# Three Helices Against a Bacterial Pleckstrin Homology Domain-Containing Protein

The target was a bacterial pleckstrin homology domain-containing protein from Candidatus Doudnabacteria.

Target sequence: MNIDNEHWEQLKENLNGKFEIIEDTTEDLMMDTGEGEIKSGEQNVLIVKTPMGEIKVVREVKPKVLDKKTIFSHRQGQSAQTEYKFSATEKTYKLRLYKQDDMGEWQELNEESLKGMI

Starting binder, a 74-residue minibinder: QEEEEEEEEEEEEDEELIRRWYRAIEQGLMSKAELKEIADVAAERMKRMEGMSERVKRRWLALALLAIIVMSQQ

Modelled complex:
Amino acid sequence: MNIDNEHWEQLKENLNGKFEIIEDTTEDLMMDTGEGEIKSGEQNVLIVKTPMGEIKVVREVKPKVLDKKTIFSHRQGQSAQTEYKFSATEKTYKLRLYKQDDMGEWQELNEESLKGMI
Amino acid sequence: QEEEEEEEEEEEEDEELIRRWYRAIEQGLMSKAELKEIADVAAERMKRMEGMSERVKRRWLALALLAIIVMSQQ
């Protein structure tokens, strides 16, 4: 699904024309490397008020992984390590939707869940 | 009793319309303008919730969201 910045802004405009966006934030995505956390991307988060309650709309933005390589050492006693190479310019996007249940927990609305609602 | 039967008939009509529109969207048969109209109708229908079951409201919500998402991809 192509949800670049232009389509994301269009989505926000279309949602705001029908419902009320009550929160519009950007958060870092973090990845645990075993040596600490590093930023793995970001996500844009909307909370949308509807007659059926609140919907969370999330766009995850991550740099495209170009390469994964194992670095070998010819020195005795050193183990192989893994490095990732990320694109400086290319991104991958993922759109996620959530609805708040009766317990106040966010439940993801994937394709199968949407079909079950219909 | 007459009032109760009318409400059931209206909900069945809503569900049939929602299913038809969902299929049309899924098959890629809708223009941007048609998707906007579906989203407008669905959102408006949800605001007029008196007498509408939670099941039908959820279906209108799902249709509205789908229409908005697909419309935004065009």
């Amino acid at each position: 699904m192509n949800i670049d910045n232009e389509h994301w802004e269009q989505l926000k405009e279309n949602l705001n024309g029908k419902f009320e966006i009550i929160e519009d934030t950007t958060e870092d995505l973090m990845m645990d490397t075993g040596e600490g956390e590093i930023k793995s991307g970001e996500q844009n988060v909307l909370i949308v008020k509807t007659p059926m309650g609140e919907i969370k709309v999330v766009r995850e933005v991550k740099p495209k992984v170009l390469d994964k390589k194992t670095i070998f050492s010819h020195r005795q006693g050193q183990s192989a390590q893994t490095e990732y190479k990320f694109s400086a310019t290319e991104k991958t996007y993922k759109l996620r939707l959530y609805k708040q249940d009766d317990m106040g927990e966010w439940q993801e609305l994937n394709e199968e869940s949407l079909k079950g609602m219909i | 009793q007459e009032e109760e039967e009318e409400e059931e008939e209206e909900e069945e009509e809503d569900e049939e319309l929602i299913r038809r529109w969902y299929r049309a969207i899924e098959q890629g048969l809708m223009s941007k303008a048609e998707l906007k109209e579906i989203a407008d109708v669905a959102a408006e229908r949800m605001k007029r919730m008196e007498g509408m079951s939670e099941r039908v409201k959820r279906r209108w919500l799902a249709l509205a969201l789908l229409a908005i998402i697909v419309m935004s991809q065009q």

Every structure below was modelled, and every effect on binding comes from a computed interface score, not an experiment.

## Helix 3 at the Thr50–Met52 loop, and the edge of helix 1

The first mutant carried two mutations in the binder's helix 3: glutamate in place of Arg59 and valine in place of Leu61. In the template, meaning the best design so far and here the starting binder, Arg59 hydrogen-bonded to the backbone of target residues Met117 and Ile118. Leu61 lay against the target's Thr50, Met52 and Lys99. Scoring of the double mutant against the target placed it about level with the template, a predicted tie, so the template was kept. Glu59 held on to Ile118 alone, while Val61 kept Thr50 and Met52 and reached Pro51 instead of Lys99. Valine is smaller than leucine but still nonpolar, which may be why contact with this loop survived.

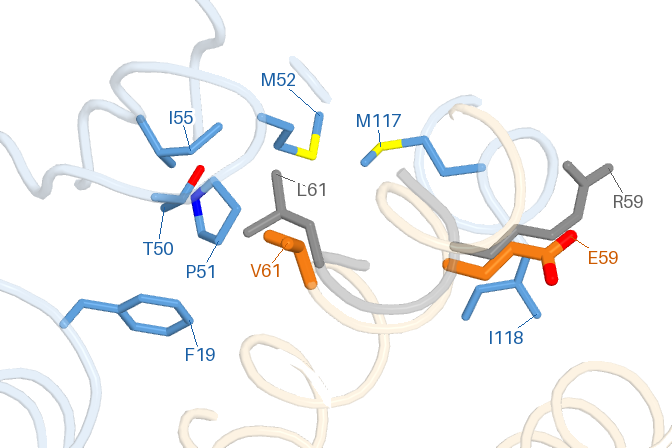
Close-up of valine in place of Leu61 and glutamate in place of Arg59, with the old side chains gray, the new ones orange and target residues, including Thr50, Met52, Met117 and Ile118, blue. Throughout, dashed lines are the polar contacts of just the one model drawn; the text goes by what most predictions agree on, which may be fewer bonds.

The next mutant changed helix 1 of the binder, with leucine in place of Arg19 and glutamine in place of Glu26. Arg19 had only grazed the target's Ile118, whereas Glu26 had formed a salt bridge with the target's Lys115. Following these mutations, the modelled complex showed essentially unchanged binding, and the template stayed as it was. Leu19 still met only the edge of Ile118. Gln26, having no charge, gave up the salt bridge and ended at the fringe of the target's Glu111. The bridge may have added little to the predicted affinity, though the leucine could have masked a loss.

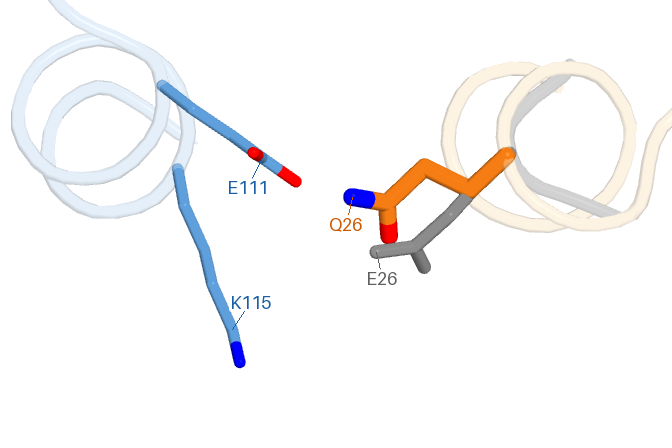
Close-up of glutamine in place of Glu26, with target residues Glu111 and Lys115.

Helix 3 was changed again in a mutant with tryptophan in place of Lys57 and aspartate in place of Leu61. In the template, Lys57 rested on the target's Met52, next to the contacts Leu61 made with Thr50, Met52 and Lys99. According to the structural model, the pair of mutations decreased binding to the target by a large margin, and the template was retained. Trp57 shifted to Pro51. Asp61 gained a hydrogen bond to Thr50 and still touched Met52, but lost Lys99. A charged side chain was probably a poor substitute for leucine against Met52, although the tryptophan's share cannot be separated.

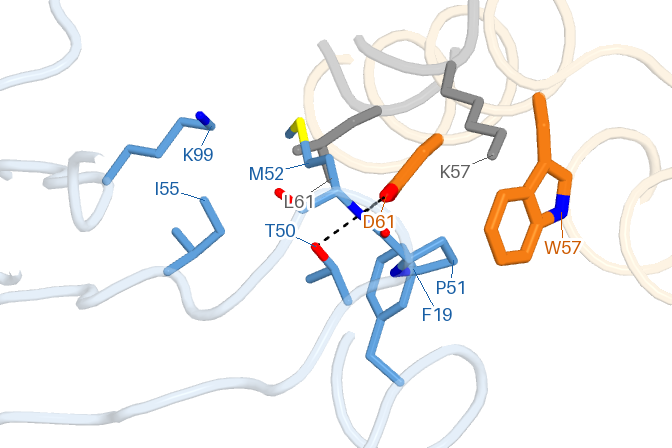
Close-up of aspartate in place of Leu61 and tryptophan in place of Lys57, with target residues including Thr50, Pro51, Met52 and Lys99.

## Helix 2 beside Lys18 and Phe19

In helix 2 of the binder, one mutant had lysine in place of Asp40 and glutamate in place of Lys47. Asp40 had made a salt bridge with the target's Lys18, while Lys47 had come only marginally near Lys18 and Pro51. Against the template, the double mutant was predicted to lose on affinity, so it was not carried forward. Lys40 kept no more than a glancing contact with Lys18, and Glu47 stayed at the margin of Pro51. The likely reason is charge: lysine at position 40 put a positive group where the target already had one.

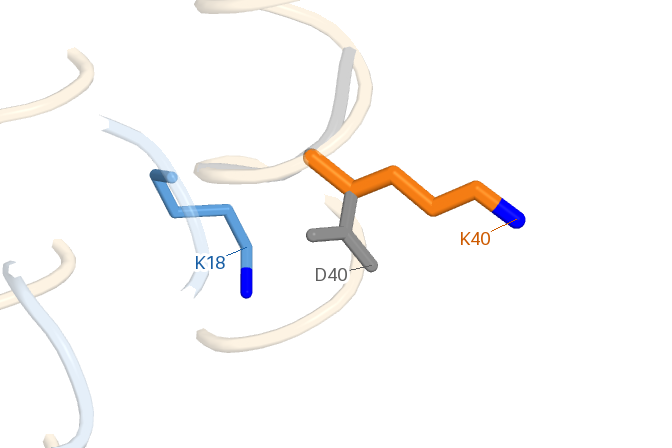
Close-up of lysine in place of Asp40, with target residue Lys18.

Another mutant combined leucine in place of Met46, in helix 2, with glutamine in place of Ser72, near the end of helix 3. Met46 had covered the target's Phe19, Pro51 and Met52. Ser72 had touched Gln10 and Leu11 and hydrogen-bonded to Asn14. The complex bearing both mutations was predicted to be looser than with the template, which remained in place. Leu46 met the same three target residues as before. Gln72 reached Ile3 and Leu11 but lost the hydrogen bond to Asn14, and that loss may have contributed.

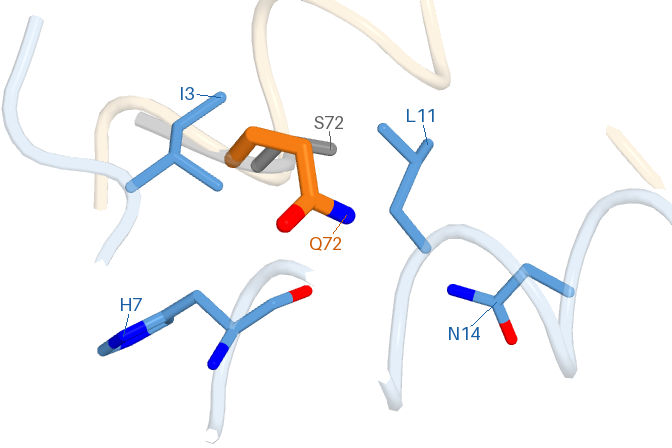
Close-up of glutamine in place of Ser72, with the old binder laid onto the new pose and target residues Ile3, His7, Leu11 and Asn14.

The following mutant placed glutamate at two positions, in place of Met46 and in place of Ala64. Met46 had its contacts with Phe19, Pro51 and Met52, and Ala64, in helix 3, sat against Phe19. Together the mutations were predicted to weaken binding severely, and the template did not change. Glu46 held no lasting contact with the target, while Glu64 touched Lys18 and Phe19. A charged side chain probably suited the nonpolar surroundings of position 46 badly, but the two glutamates were never tested apart.

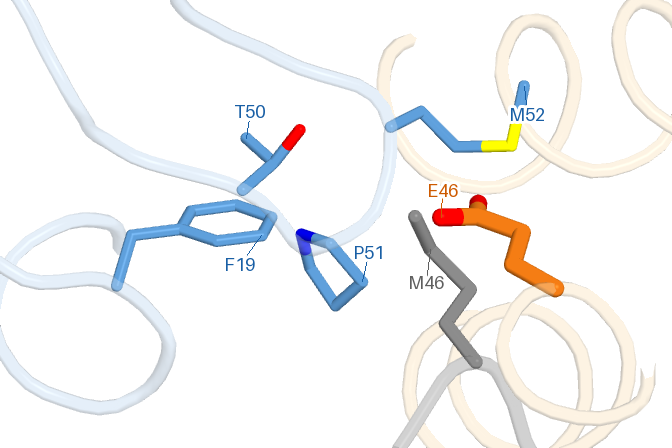
Close-up of glutamate in place of Met46, with target residues Phe19, Thr50, Pro51 and Met52.

## From the loop at Met49 into helix 3

Here the mutations were serine in place of Met49, in the loop between helices 2 and 3, and arginine in place of Glu54, early in helix 3. Met49 had rested on the target's Pro51, and Glu54 had only skimmed Met52. Scoring of this mutant against the target placed it above the template, a plain predicted gain, and it became the new template. Ser49 had no lasting contact. Arg54 formed a salt bridge with the target's Asp102, despite lying near the like-charged Lys99. That new pairing of opposite charges may explain the gain, though serine's part was not isolated.

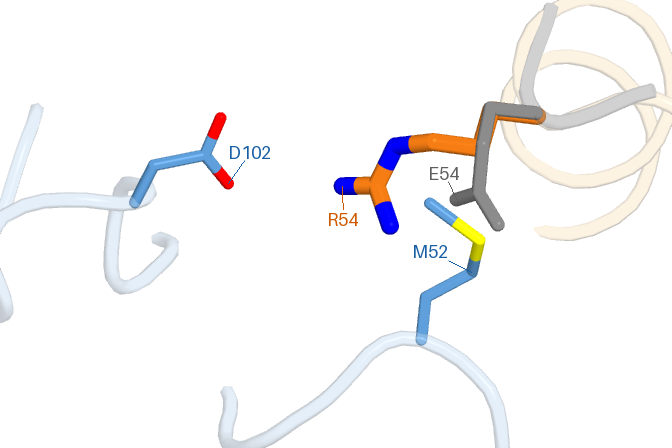
Close-up of arginine in place of Glu54, with target residues Met52 and Asp102.

With Ser49 and Arg54 now in the template, the next mutant had lysine in place of Tyr22, in helix 1, and alanine in place of Arg59. Tyr22 lay against the target's Lys115 and Ile118, and Arg59 now made only slight contact with Met117 and Ile118. Following the two mutations, the computed complex showed about the same binding, and the template was kept. Lys22 still touched both of Tyr22's partners and added a hydrogen bond to the backbone of Lys115. Ala59 stayed at the margin, as Arg59 had. The retained contacts may account for the tie.

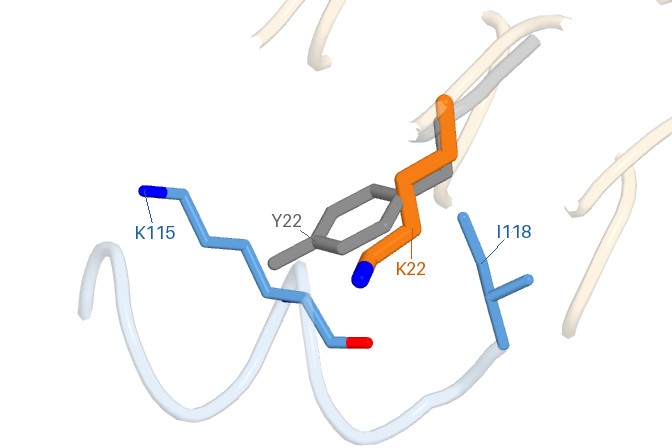
Close-up of lysine in place of Tyr22, with target residues Lys115 and Ile118.

Serine in place of Glu26 was then paired with tyrosine in place of Lys57. In this template Glu26 came only marginally near the target's Lys115, while Lys57 rested on Met52. According to the structural model, this mutant bound the target far less well, so the template stood. Ser26 had no steady partner. Tyr57 touched both Pro51 and Met52, yet binder residue Ala43 lost Phe19, and Met46 lost Pro51 and Met52. The bulkier aromatic ring may have disturbed these neighbors.

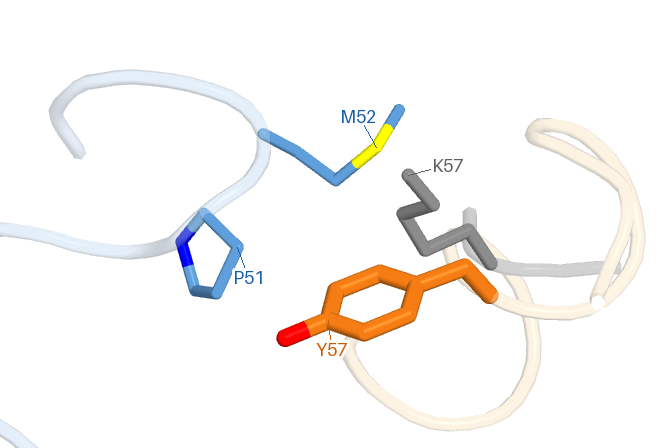
Close-up of tyrosine in place of Lys57, with target residues Pro51 and Met52.

Two more helix 3 positions changed together, with histidine in place of Leu61 and phenylalanine in place of Met71. Leu61 touched Thr50, Met52 and Lys99 on the target, and Met71 sat against Asn14. Against the template, the mutant was predicted to lose on affinity by a wide margin, and it was set aside. His61 kept only Met52, and Phe71 made just fleeting contact with Gln10, Leu11 and Asn14. Histidine is more polar than leucine and may have suited this spot less well, but phenylalanine could also have contributed.

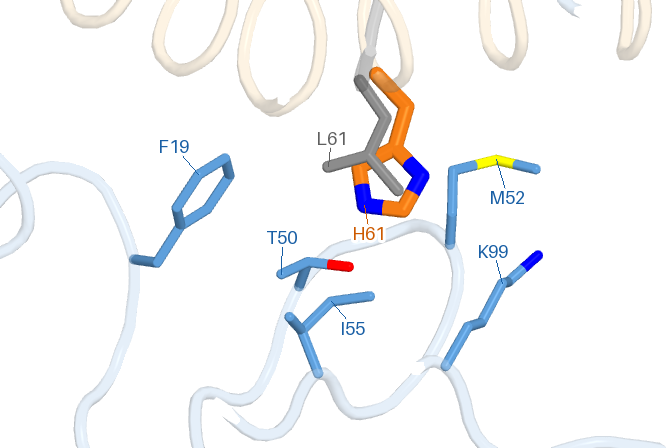
Close-up of histidine in place of Leu61, with target residues including Phe19, Thr50, Met52 and Lys99.

## Helices 2 and 3 around Phe19 and Leu114

The next pair was isoleucine in place of Ala43, in helix 2, and glutamate in place of Ala62, in helix 3. Ala43 had touched the target's Lys18 and Phe19, and Ala62 had sat against Met117 and Ile118. The complex bearing both mutations was predicted to be tighter than with the template, a plain gain, and this mutant became the template. Ile43 kept both partners. Glu62 moved to Leu114 and lay near the like-charged Glu111, so its contacts do not explain an improvement. The larger nonpolar side chain at position 43 may have helped.

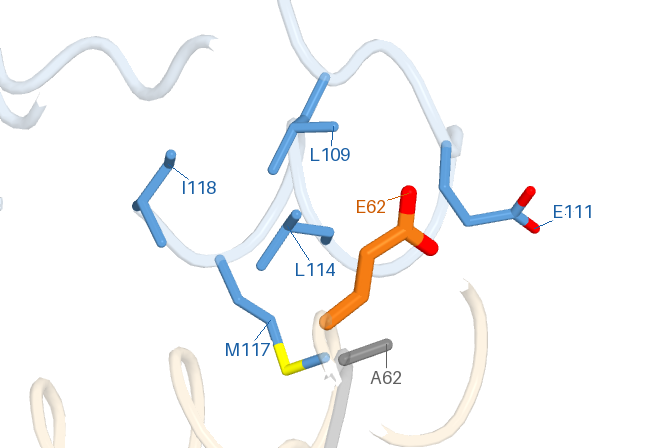
Close-up of glutamate in place of Ala62, with target residues including Glu111, Leu114, Met117 and Ile118.

From this template, one mutant restored alanine in place of Ile43 and put threonine in place of Ile68, in helix 3. Ile43 touched Lys18 and Phe19, and Ile68 covered Asn14, Leu15, Lys18 and Phe19. The double mutation was predicted to weaken binding, and the template was left unchanged. Ala43 kept only Phe19, while Thr68 kept Asn14 and Leu15. Both replacements are smaller, and lost nonpolar coverage is a likely reason, with the two shares unresolved.

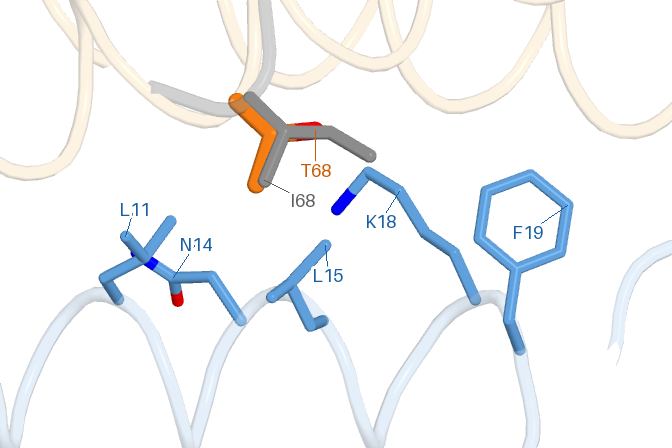
Close-up of threonine in place of Ile68, with target residues Leu11, Asn14, Leu15, Lys18 and Phe19.

Methionine in place of Glu62 was tried alongside histidine in place of Ser72. Glu62 lay near Glu111 and touched Leu114, while Ser72 met Gln10 and Leu11 and hydrogen-bonded to Asn14. Scoring placed this mutant far below the template in predicted binding, and the template was retained. The model could not position either new side chain reliably, so the contacts offer no explanation.

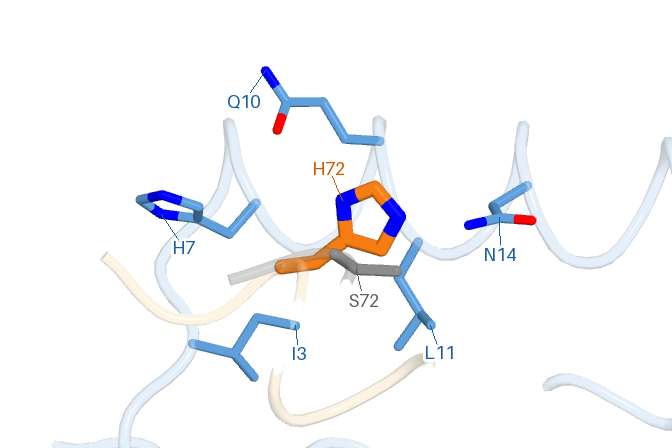
Close-up of histidine in place of Ser72, with target residues including Gln10, Leu11 and Asn14.

## Outer helix 1, helix 2 and the middle of helix 3

Two helix 1 residues without steady target contacts were changed next: lysine in place of Glu9 and alanine in place of Gln27. Following these mutations, the modelled complex showed nearly unchanged binding, and the template was kept. Neither new side chain gained a steady contact, which probably explains the small effect.

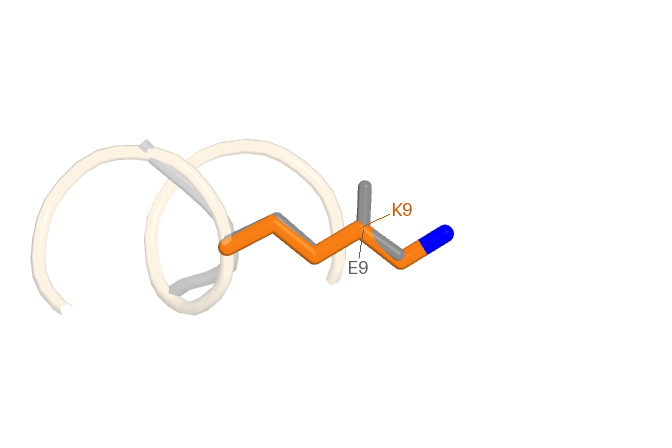
Close-up of lysine in place of Glu9, with no target residue close enough to be drawn.

In helix 2, glutamate in place of Ala33 was combined with leucine in place of Met46. Ala33 had no steady contact, and Met46 now covered Pro51 and Met52. According to the structural model, the mutations left binding to the target about the same, so the template stood. Glu33 remained without a partner, and Leu46 met the same two residues. Leucine and methionine are both nonpolar, which may be why the exchange was tolerated.

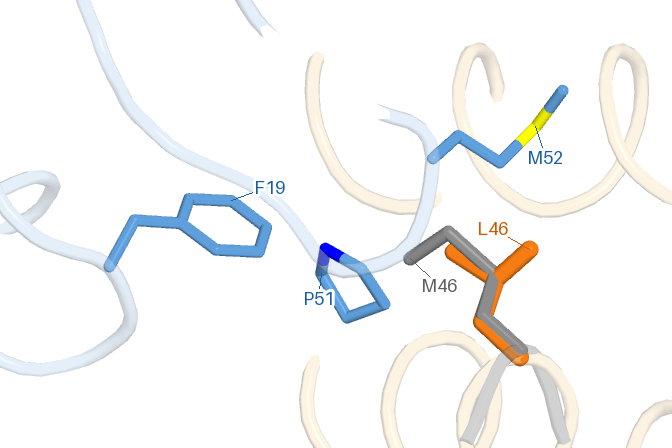
Close-up of leucine in place of Met46, with target residues Phe19, Pro51 and Met52.

The next mutant had serine in place of Lys36, in helix 2, and aspartate in place of Glu62, in helix 3. Lys36 lay near the like-charged Lys18, and Glu62 near Glu111 and against Leu114. Against the template, the mutant roughly tied on predicted affinity and was not adopted. Ser36 hydrogen-bonded to Lys18, and Asp62 kept both of Glu62's neighbors. The same charge at position 62 may have helped preserve the arrangement there.

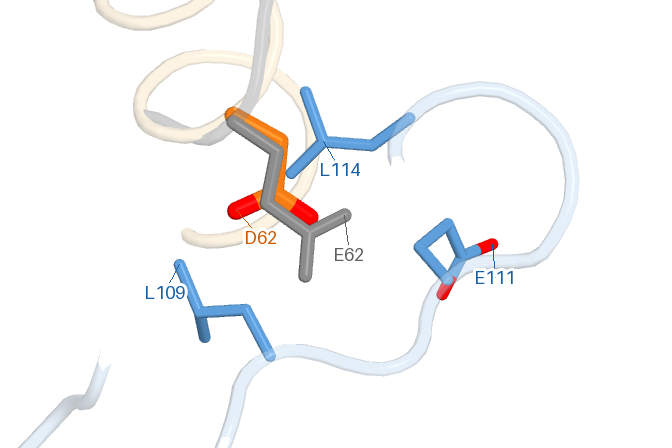
Close-up of aspartate in place of Glu62, with target residues Leu109, Glu111 and Leu114.

Phenylalanine in place of Leu65 was paired with methionine in place of Gln73, both in helix 3. Leu65 touched the target's Ile55 and Leu97, and Gln73 touched Met1, Ile3 and His7. The resulting complex was predicted to be about as tight as with the template, which again was kept. Phe65 reached a wider set of residues, including Leu15, Phe19 and Val57, and Met73 kept its three partners. Binder residue Ile68 lost Phe19, however, which may have offset some of the added contact.

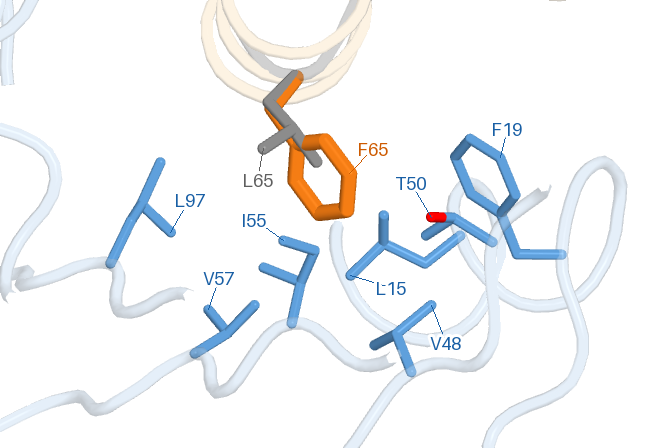
Close-up of phenylalanine in place of Leu65, with target residues including Leu15, Phe19, Ile55, Val57 and Leu97.

## The final design

The overall best was therefore the template carrying Ile43, Ser49, Arg54 and Glu62. Its computed improvement over the starting binder was large.

Final binder: QEEEEEEEEEEEEDEELIRRWYRAIEQGLMSKAELKEIADVAIERMKRSEGMSRRVKRRWLELALLAIIVMSQQ

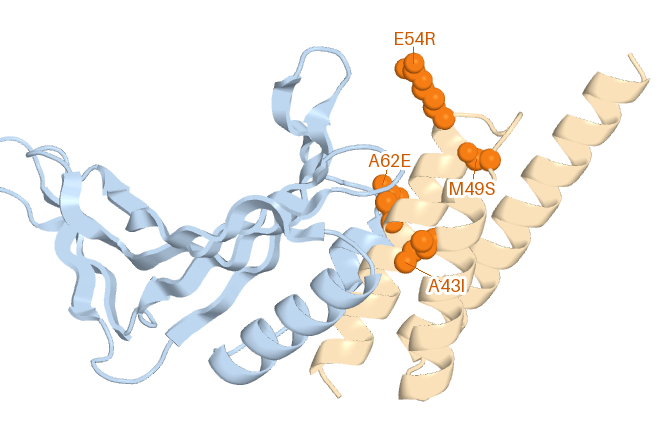
The whole final complex, with the target pale blue, the binder pale orange and the side chains that differ from the start shown as orange spheres.

## What this target wants from a binder

The predictions favor nonpolar side chains along the middle of the interface. Position 46 accepted leucine or methionine over Pro51 and Met52, while glutamate there belonged to a much weaker mutant. Position 61 faces Thr50, Met52 and Lys99. Valine was tolerated there, but aspartate and histidine both appeared in mutants with large predicted losses. Isoleucine at 43 and 68 is favored for covering Lys18 and Phe19, although its value at each position was never isolated.

Charge matters at the edges. An acid at position 40 suits Lys18, and a lysine there is best avoided. Arginine at 54 can pair with Asp102. At 62, glutamate and aspartate scored alike, for reasons the contacts leave unclear.

Some positions call for restraint. Lysine at 57 fared better than tryptophan or tyrosine, and serine at 72, bonded to Asn14, fared better than glutamine or histidine, though every one of those mutants carried a second mutation. Positions 19, 59 and 65 appeared more forgiving, and changes at 9 and 27, away from the target, promised little.